User: A tryptophan sits among the helix residues of a site on a Corynebacterium sugar phosphate isomerase/epimerase, with strand residues forming another part of the surface. What does a nanobody need in order to fit there?

The target, possibly one domain of the protein: MNIILSGTFTTRQDFFTLLGRAVWGVERSAPTNLDGMVDLIRESGLSSITVTGSWQVDTLDSERIEEVCDDLDVALKLNF

The starting nanobody: QVQLVESGGGSVQAGGSLRLSCVASGDTSSILRMGWFRQAPGKEREGVAALFVKTGSTYYADSVKGRFTVSLDNAKNTVYLQMNSLKPEDTALYYCAAYDVNVVSPDNYGPYDYWGQGTQVTVSA

Co-folded model of the target and the binder:
């Protein structure tokens, strides 16, 4: 199951918010940290996340997001 | 295109049970999540229960936990809502909804792409 996110992402919360809206819907609060992102991936069974907009999240947060996806065997494609 | 048709609504006394059905037809191969919503008179529509098709993981609103159970029959493309221990505050129009995974953006987001017409549930004291 692949999801495609299009937008400008300047903070990790921008990413968590759009991902939460796409997967958990507006009736649930979006993730606010990496543990919440892990829960979202495990509940939904996503195998791939592709960002087609502009990825401007700082290097440290970007590396942590990539590590979570790698640990969960989720293909992550970012568009710098 | 996906069409959703609800059935199973009706009137019941408090403490009773009802089972709602939602039959999905059309191309359902990319549906990520299916769920139930309800809207009581004078209130906003609220999520009741949801199910992720791939994993079977479920989510329930706090007000229905322990009383309602959502399930899926993949062979029939049908999601069910078993409602037990019904209360007058459960009275509402119940909608089935389905989310089809696609491209999501800040100006084109909405977690549910398809909605049924609704089925009325009325619970008498």
């Amino acid at each position: 199951m692949n999801i495609i996110l299009s937008g400008t992402f300047t903070t990790r919360q921008d990413f968590f918010t759009l991902l939460g809206r796409a997967v958990w819907g507006v009736e649930r609060s979006a993730p606010t940290n990496l543990d919440g992102m892990v829960d979202l991936i495990r509940e939904s069974g996503l195998s791939s996340i592709t960002v087609t907009g502009s990825w401007q999240v700082d290097t440290l947060d970007s590396e942590r997001i990539e590590e979570v996806c790698d640990d969960l065997d989720v293909a992550l494609k970012l568009n710098f | 295109q996906v069409q959703l048709v609800e059935s199973g609504g009706g009137s019941v006394q408090a403490g009773g049970s009802l089972r709602l059905s939602c039959v999905a037809s059309g191309d359902t191969s990319s549906i990520l999540r299916m769920g139930w919503f309800r809207q009581a008179p004078g209130k906003e529509r609220e999520g009741v229960a949801a199910l992720f098709v791939k994993t079977g993981s479920t989510y329930y609103a706090d007000s229905v936990k322990g009383r309602f159970t959502v399930s899926l029959d993949n062979a029939k493309n049908t999601v069910y809502l078993q409602m037990n221990s019904l209360k007058p505050e459960d009275t509402a129009l119940y909608y089935c909804a389905a989310y089809d995974v696609n491209v999501v953006s800040p100006d084109n987001y909405g977690p549910y792409d398809y909605w049924g017409q609704g089925t009325q549930v009325t619970v008498s004291a």

Reply: That tryptophan is the target's W24. The nanobody's CDR1 and CDR2 loops meet the target around V23, W24 and E43, while CDR3 reaches the strand at I4 and the helix at A22. Numbering is sequential along each chain, not by an antibody scheme. Every structure here is modelled, and every verdict on binding is a prediction from that model, not a measurement. Each mutant is compared with the baseline, the best design so far.

User: The binder's R33 hydrogen-bonds to the backbone of target V23 and rests against W24. True or false: R33L would cost some binding.

Reply: True, a large loss is predicted. The mutant has no reliable placement on the target. Leucine's side chain is shorter and cannot donate a hydrogen bond, so the likely problem is losing arginine's polar reach.

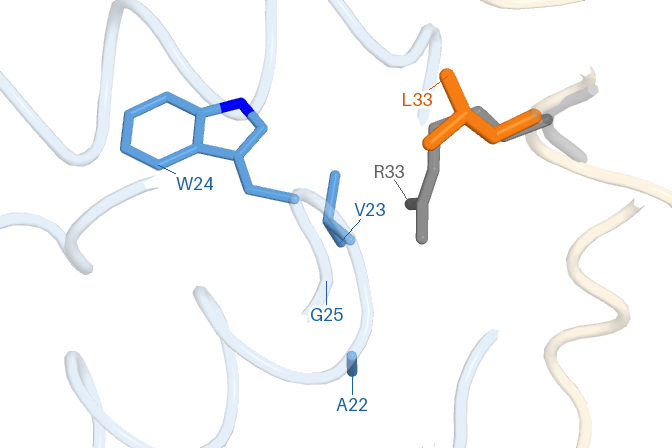
R33L beside target A22, V23, W24 and G25, with the old side chain gray, the new one orange and target residues blue. Only one of the repeated predictions is pictured each time, with dashes for its possible hydrogen bonds; only those that persist from model to model count as bonds in the text.

User: The binder's F52 lies against target V23, W24, E43 and S44. Is F52R a stronger or weaker binder than the baseline?

Reply: Much weaker by prediction, and its position is uncertain. The phenyl ring probably covers a largely nonpolar patch, where burying arginine's charge would be costly even with target E43 nearby.

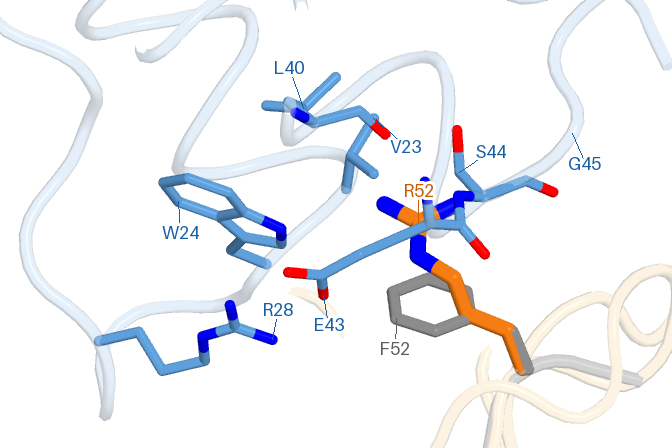
F52R laid onto the earlier design's pose, with target residues including V23, W24, E43 and S44.

User: The binder's Y99 touches target A22 and hydrogen-bonds to its backbone. Would Y99G hurt the grip?

Reply: Yes, predicted binding falls sharply, and no dependable complex emerges. Glycine removes the whole side chain and loosens the backbone, which may leave CDR3 poorly supported.

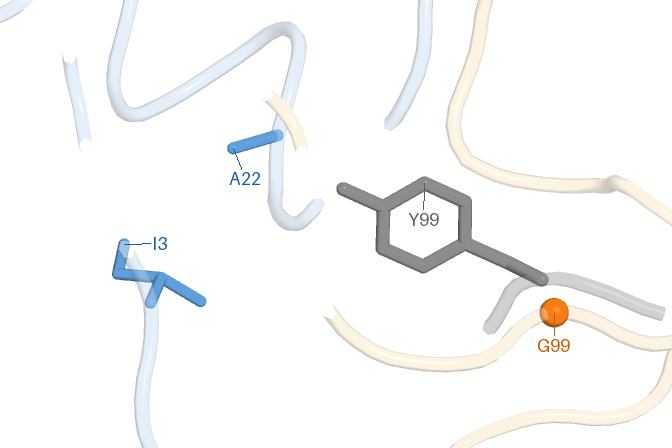
Y99G near target I3 and A22.

User: The binder's S57 contacts target E43, and its Y59 leans on target R28. True or false: S57K+Y59Q would cost binding.

Reply: True, the computed loss is large, with no trustworthy arrangement to inspect. Lysine may be too bulky for serine's place, or glutamine may be a poor substitute for a ring against arginine. The pair leaves both possibilities open.

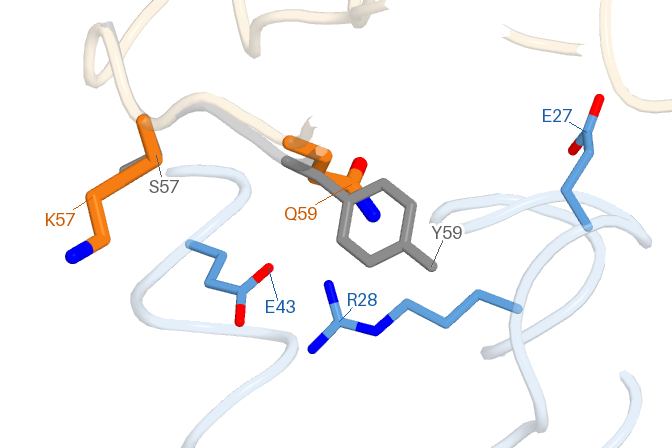
S57K+Y59Q with target E27, R28 and E43.

User: The binder's Y109 rests on target R21. Is Y109Q stronger or weaker than the baseline?

Reply: Neither, it is predicted to be about on par, so the baseline stays. Glutamine makes no lasting target contact, suggesting that this ring contributes little.

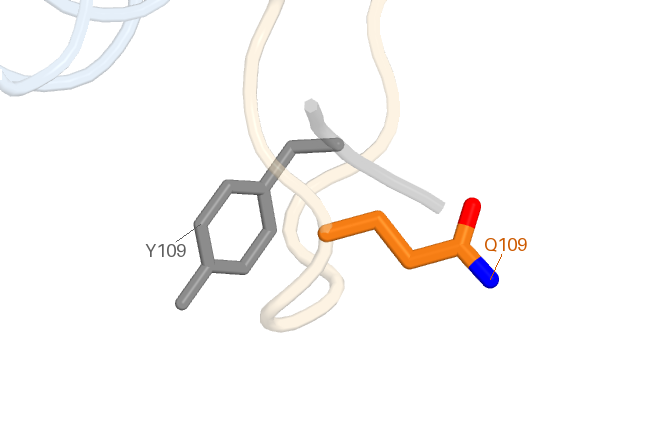
Y109Q with the old binder laid onto the new pose and no target residue close enough to draw.

User: The binder's K54 touches target G45 and hydrogen-bonds to its backbone, as the binder's Y99 does with target A22. Would K54G+Y99F hurt the grip?

Reply: Yes, it is expected to weaken binding. G54 has no stable contact, while F99 still touches target A22. Both side-chain hydrogen bonds disappear, but this mutant alone cannot show which replacement is responsible.

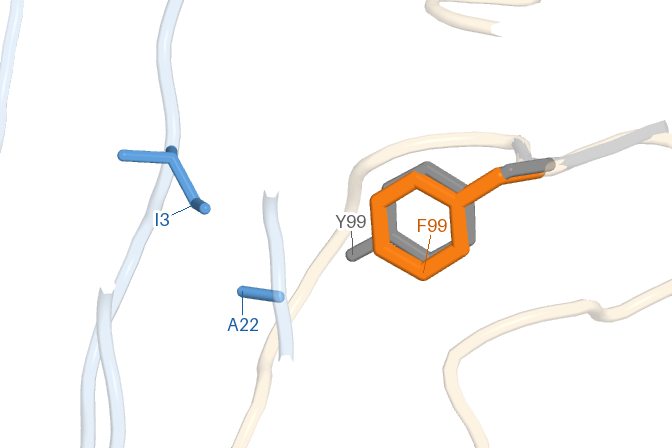
The Y99F replacement of K54G+Y99F, near target I3 and A22.

User: The binder's N102 only grazes target I3 and I4. Its V104 pairs backbones with target I4 and S6 and touches L18 and A22. True or false: N102G+V104F would cost binding.

Reply: False, a large gain is predicted, and this becomes the baseline. G102 adds a backbone hydrogen bond with target I4. F104 keeps the backbone pairing and sets its ring against target I3, L5 and A22. Glycine plausibly lets the loop lie along the strand while phenylalanine fills the space between strand and helix, though their shares are not separated.

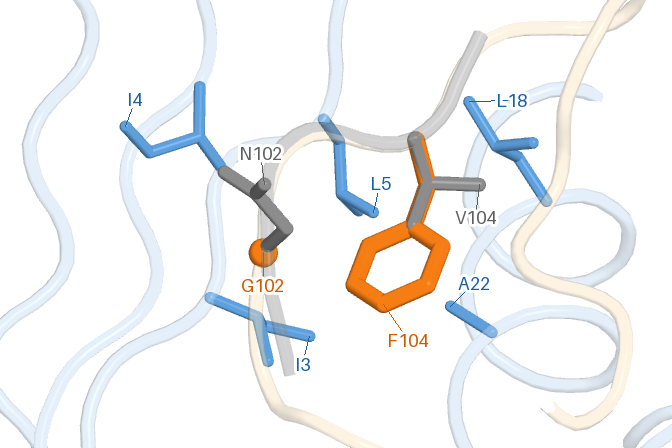
N102G+V104F among target I3, I4, L5, L18 and A22.

User: In this baseline, the binder's Y99 still touches target A22 and bonds to its backbone. Is Y99F alone stronger or weaker?

Reply: Stronger in the prediction, and it is carried forward. F99 has no persistent target contact. Elsewhere, binder P106 gains contact with target L18, binder R33 loses its hydrogen bond and packing with target W24, and binder Y109 leaves target V26. These shifts do not readily explain the gain. Given Y99G, the ring may support the loop while the hydroxyl is dispensable. K54G also becomes the likelier cause of the earlier paired loss, although that baseline differs.

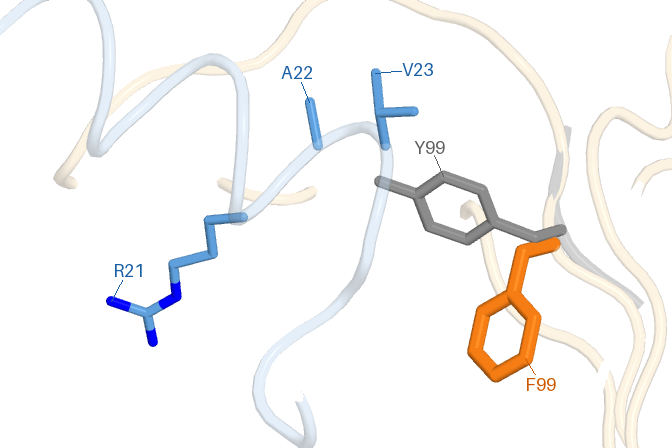
Y99F beside target R21, A22 and V23.

User: The binder's F52 covers target V23, W24, E43 and S44, while its K54 now just brushes S44 and G45. Would F52N+K54L hurt the grip?

Reply: Yes, severely, according to the model, which finds no convincing way to seat it. Small, polar asparagine probably cannot replace the ring's broad surface, though the leucine may contribute too.

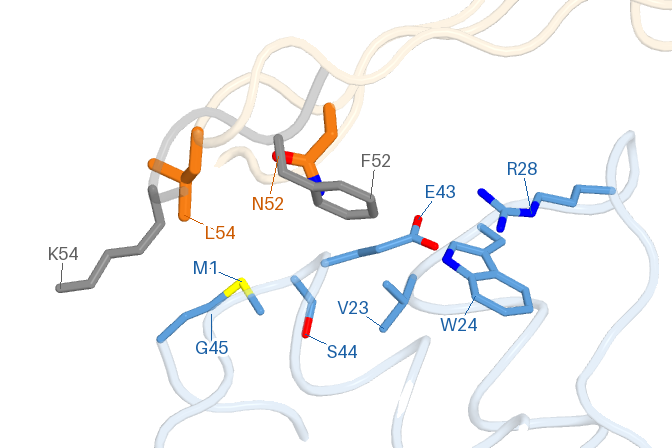
F52N+K54L with target residues including V23, W24, E43, S44 and G45.

User: The binder's F52 sits on that same patch, and its G102 pairs backbones with target I4. True or false: F52P+G102W would cost binding.

Reply: True, much of the predicted binding is lost, and the complex is unresolved. Proline removes the aromatic surface and constrains CDR2, while tryptophan may crowd the strand. Either could be enough.

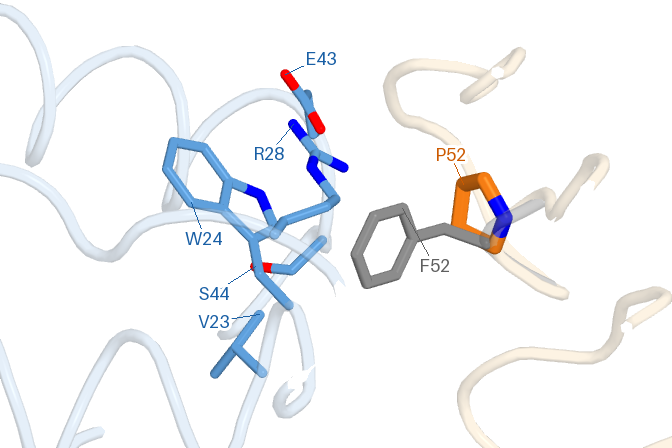
The F52P replacement laid onto the earlier design's pose, near target V23, W24, R28, E43 and S44.

User: With binder K54 skimming target S44 and G45, and binder G102 bonded to target I4, is K54R+G102E stronger or weaker?

Reply: Far weaker, as modelled. R54 makes only glancing contact with target M1, S44 and G45, and E102 loses the backbone bond, scarcely reaching target I4. Since arginine preserves lysine's charge, losing glycine is the more plausible cause, though it is not isolated.

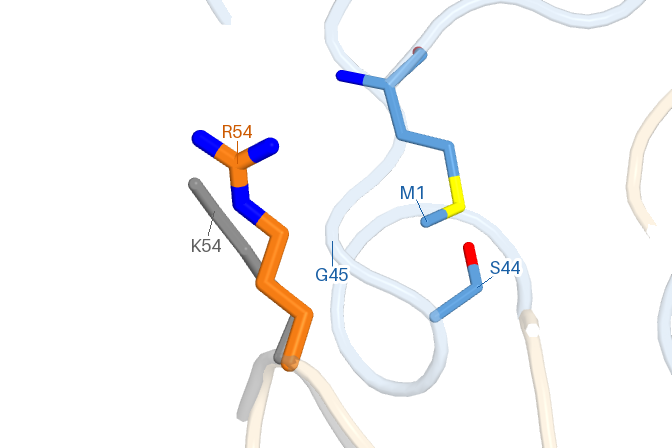
The K54R replacement near target M1, S44 and G45.

User: The binder's Y59 lies against target R28. Would Y59D hurt the grip?

Reply: Yes, predicted binding drops steeply, even though D59 forms a salt bridge with target R28. An exposed charge pair competes with water, and it probably cannot repay the loss of a broad ring against the arginine.

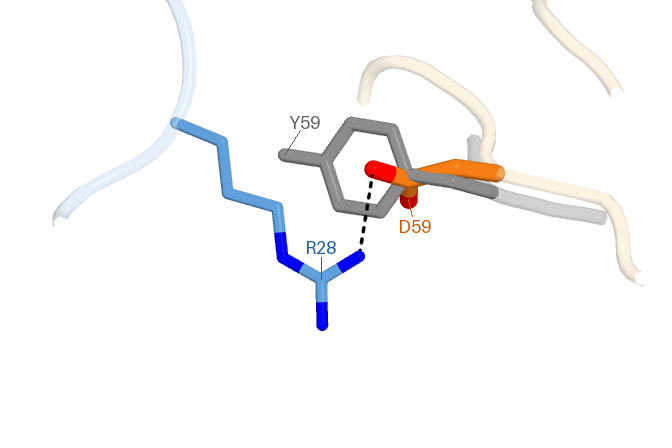
Y59D beside target R28.

User: The binder's I31 hardly reaches target M1. Its F104 contacts target I3, L5 and A22 and pairs backbones with I4 and S6. True or false: I31V+F104V would cost binding.

Reply: True, the expected loss is large. V31 remains marginal, while V104 keeps the backbone bonds and touches target L18 and A22. The missing ring contacts with target I3 and L5 are the likely cause, although an effect of I31V within the nanobody cannot be excluded.

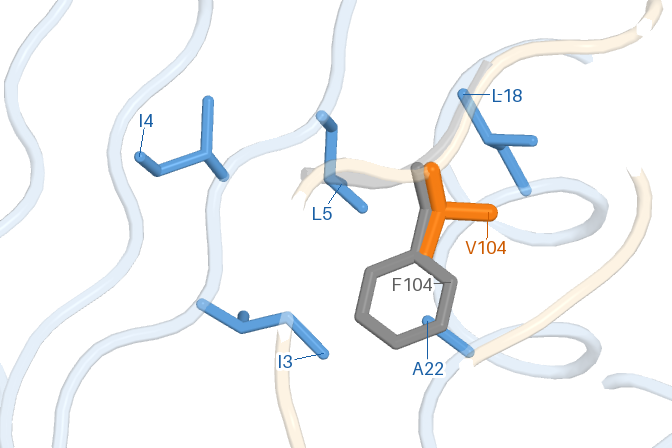
The F104V replacement among target I3, I4, L5, L18 and A22.

User: The binder's G102 and F104 both bond to the target strand, with the ring against target I3, L5 and A22. Is G102N+F104V, which restores the starting residues, stronger or weaker?

Reply: Much weaker in the computation. N102 gives up the bond to target I4, and V104 trades target I3 and L5 for L18. Binder F99 picks up target A22, while binder R33 loses a salt bridge with target E27. This supports the value of the glycine and phenylalanine together.

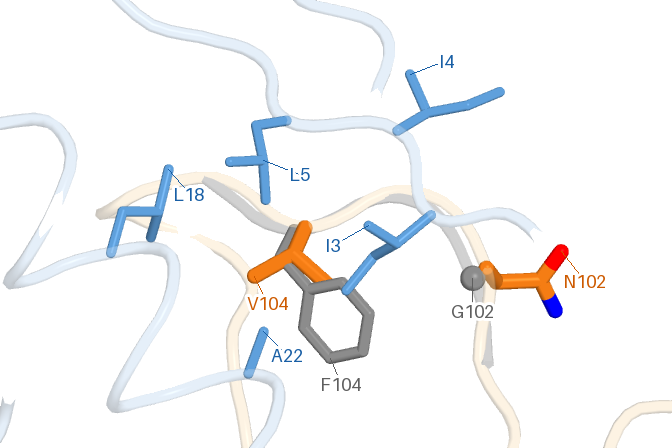
G102N+F104V with target I3, I4, L5, L18 and A22.

User: The binder's Y59 rests on target R28, and its Y112 has no consistent target contact in this baseline. Would Y59W+Y112D hurt the grip?

Reply: No, it is predicted to improve it, and both replacements join the baseline. W59 spans target E27 and R28, while D112 makes no regular contact. A larger aromatic face is the likely benefit, consistent with the losses in mutants carrying glutamine or aspartate there, but D112 could act indirectly.

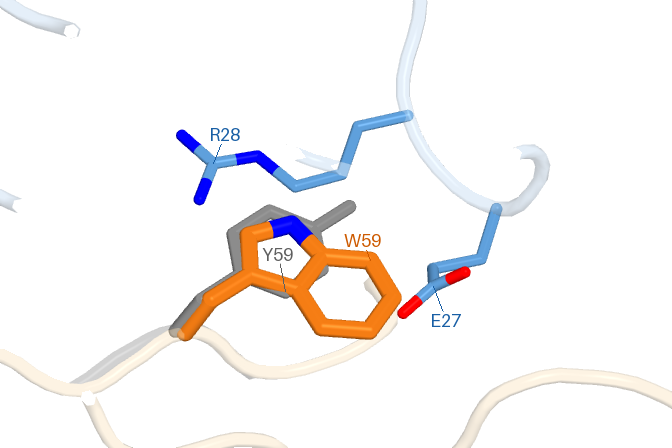
The Y59W replacement beside target E27 and R28.

User: The binder's P106 sits against target L18. True or false: P106Q would cost binding.

Reply: False, it gains predicted binding and is kept. Q106 pairs backbones with target S6, contacts G7 and T8, and hydrogen-bonds to the T8 backbone. The backbone of binder Y109 also gains a bond to target R21. Proline lacks a backbone NH and restricts the chain's shape, so replacing it plausibly lets the strand pairing extend.

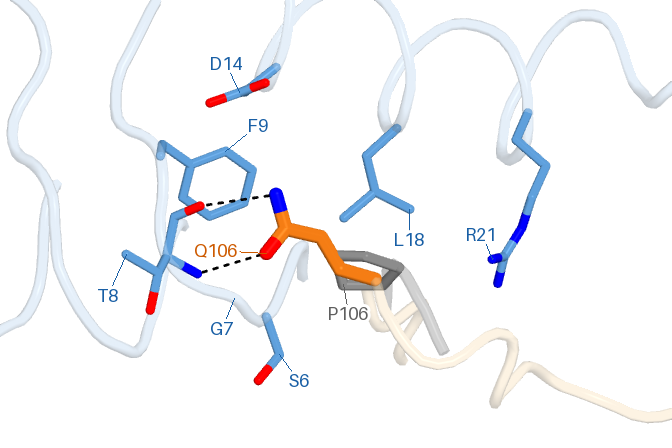
P106Q with target residues including S6, G7, T8, L18 and R21.

User: The binder's R33 bonds to the backbone of target V23 and forms a salt bridge with E27. Its F104 touches target I3 and A22 and pairs backbones with I4 and S6. Is R33M+F104H stronger or weaker than the baseline?

Reply: Far weaker by prediction, with no credible bound arrangement. Methionine cannot make arginine's polar contacts, and histidine brings polarity into a greasy spot. Either may account for the loss.

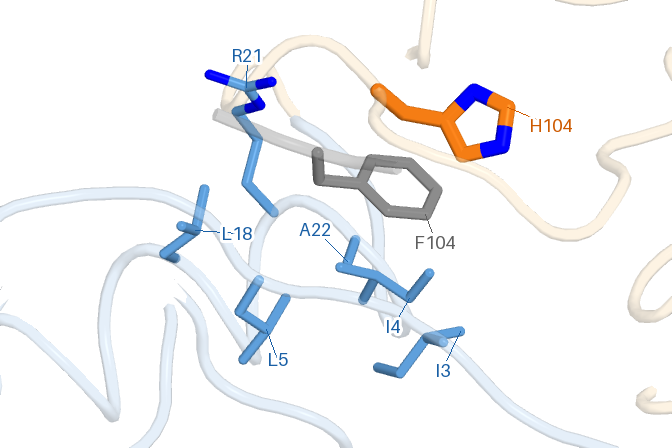
The F104H replacement laid onto the earlier design's pose, near target I3, I4, L5, L18, R21 and A22.

User: The binder's N108 hydrogen-bonds to target R21. Would N108W hurt the grip?

Reply: Yes, predicted binding weakens, so the baseline stays. W108 bonds to target R21 through its backbone, and binder Y109 loses its own bond to that arginine. Binder L32 gains contact with target M1, evidently without compensating. The bulky ring may disturb a polar arrangement that suits asparagine.

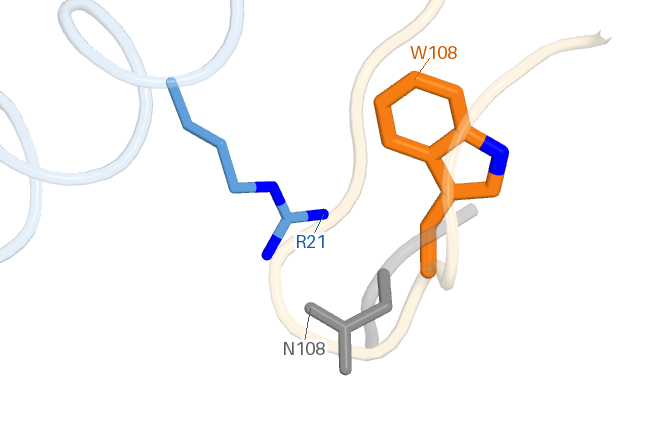
N108W beside target R21.

User: What is the best design overall, and what does this target want?

Reply: The best carries Y59W+Y99F+N102G+V104F+P106Q+Y112D and is predicted to bind far better than the start, with a confidently modelled interface.

Its sequence: QVQLVESGGGSVQAGGSLRLSCVASGDTSSILRMGWFRQAPGKEREGVAALFVKTGSTWYADSVKGRFTVSLDNAKNTVYLQMNSLKPEDTALYYCAAFDVGVFSQDNYGPDDYWGQGTQVTVSA

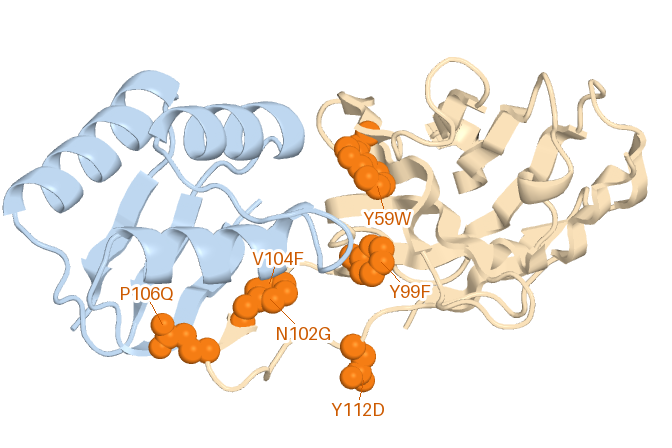
The whole final complex, with the target pale blue, the binder pale orange and side chains that differ from the start as orange spheres.

The predictions favor a CDR3 that pairs its backbone with the target strand at I4 and S6. In the binder, that means glycine at 102, a nonpolar ring at 104 against target I3 and A22, and glutamine rather than proline at 106. They also favor binder F52 over target V23 and W24, a broad aromatic at 59 against target E27 and R28, and arginine at 33 reaching target E27 and the V23 backbone. Binder position 99 appears to need its ring but not its hydroxyl, and small, polar N108 suits target R21.

They disfavor trading the rings at binder positions 52, 59, 99 and 104 for small or polar residues, even where a salt bridge results. They likewise weigh against adding bulk at 102 or 108 and removing the charge at 33.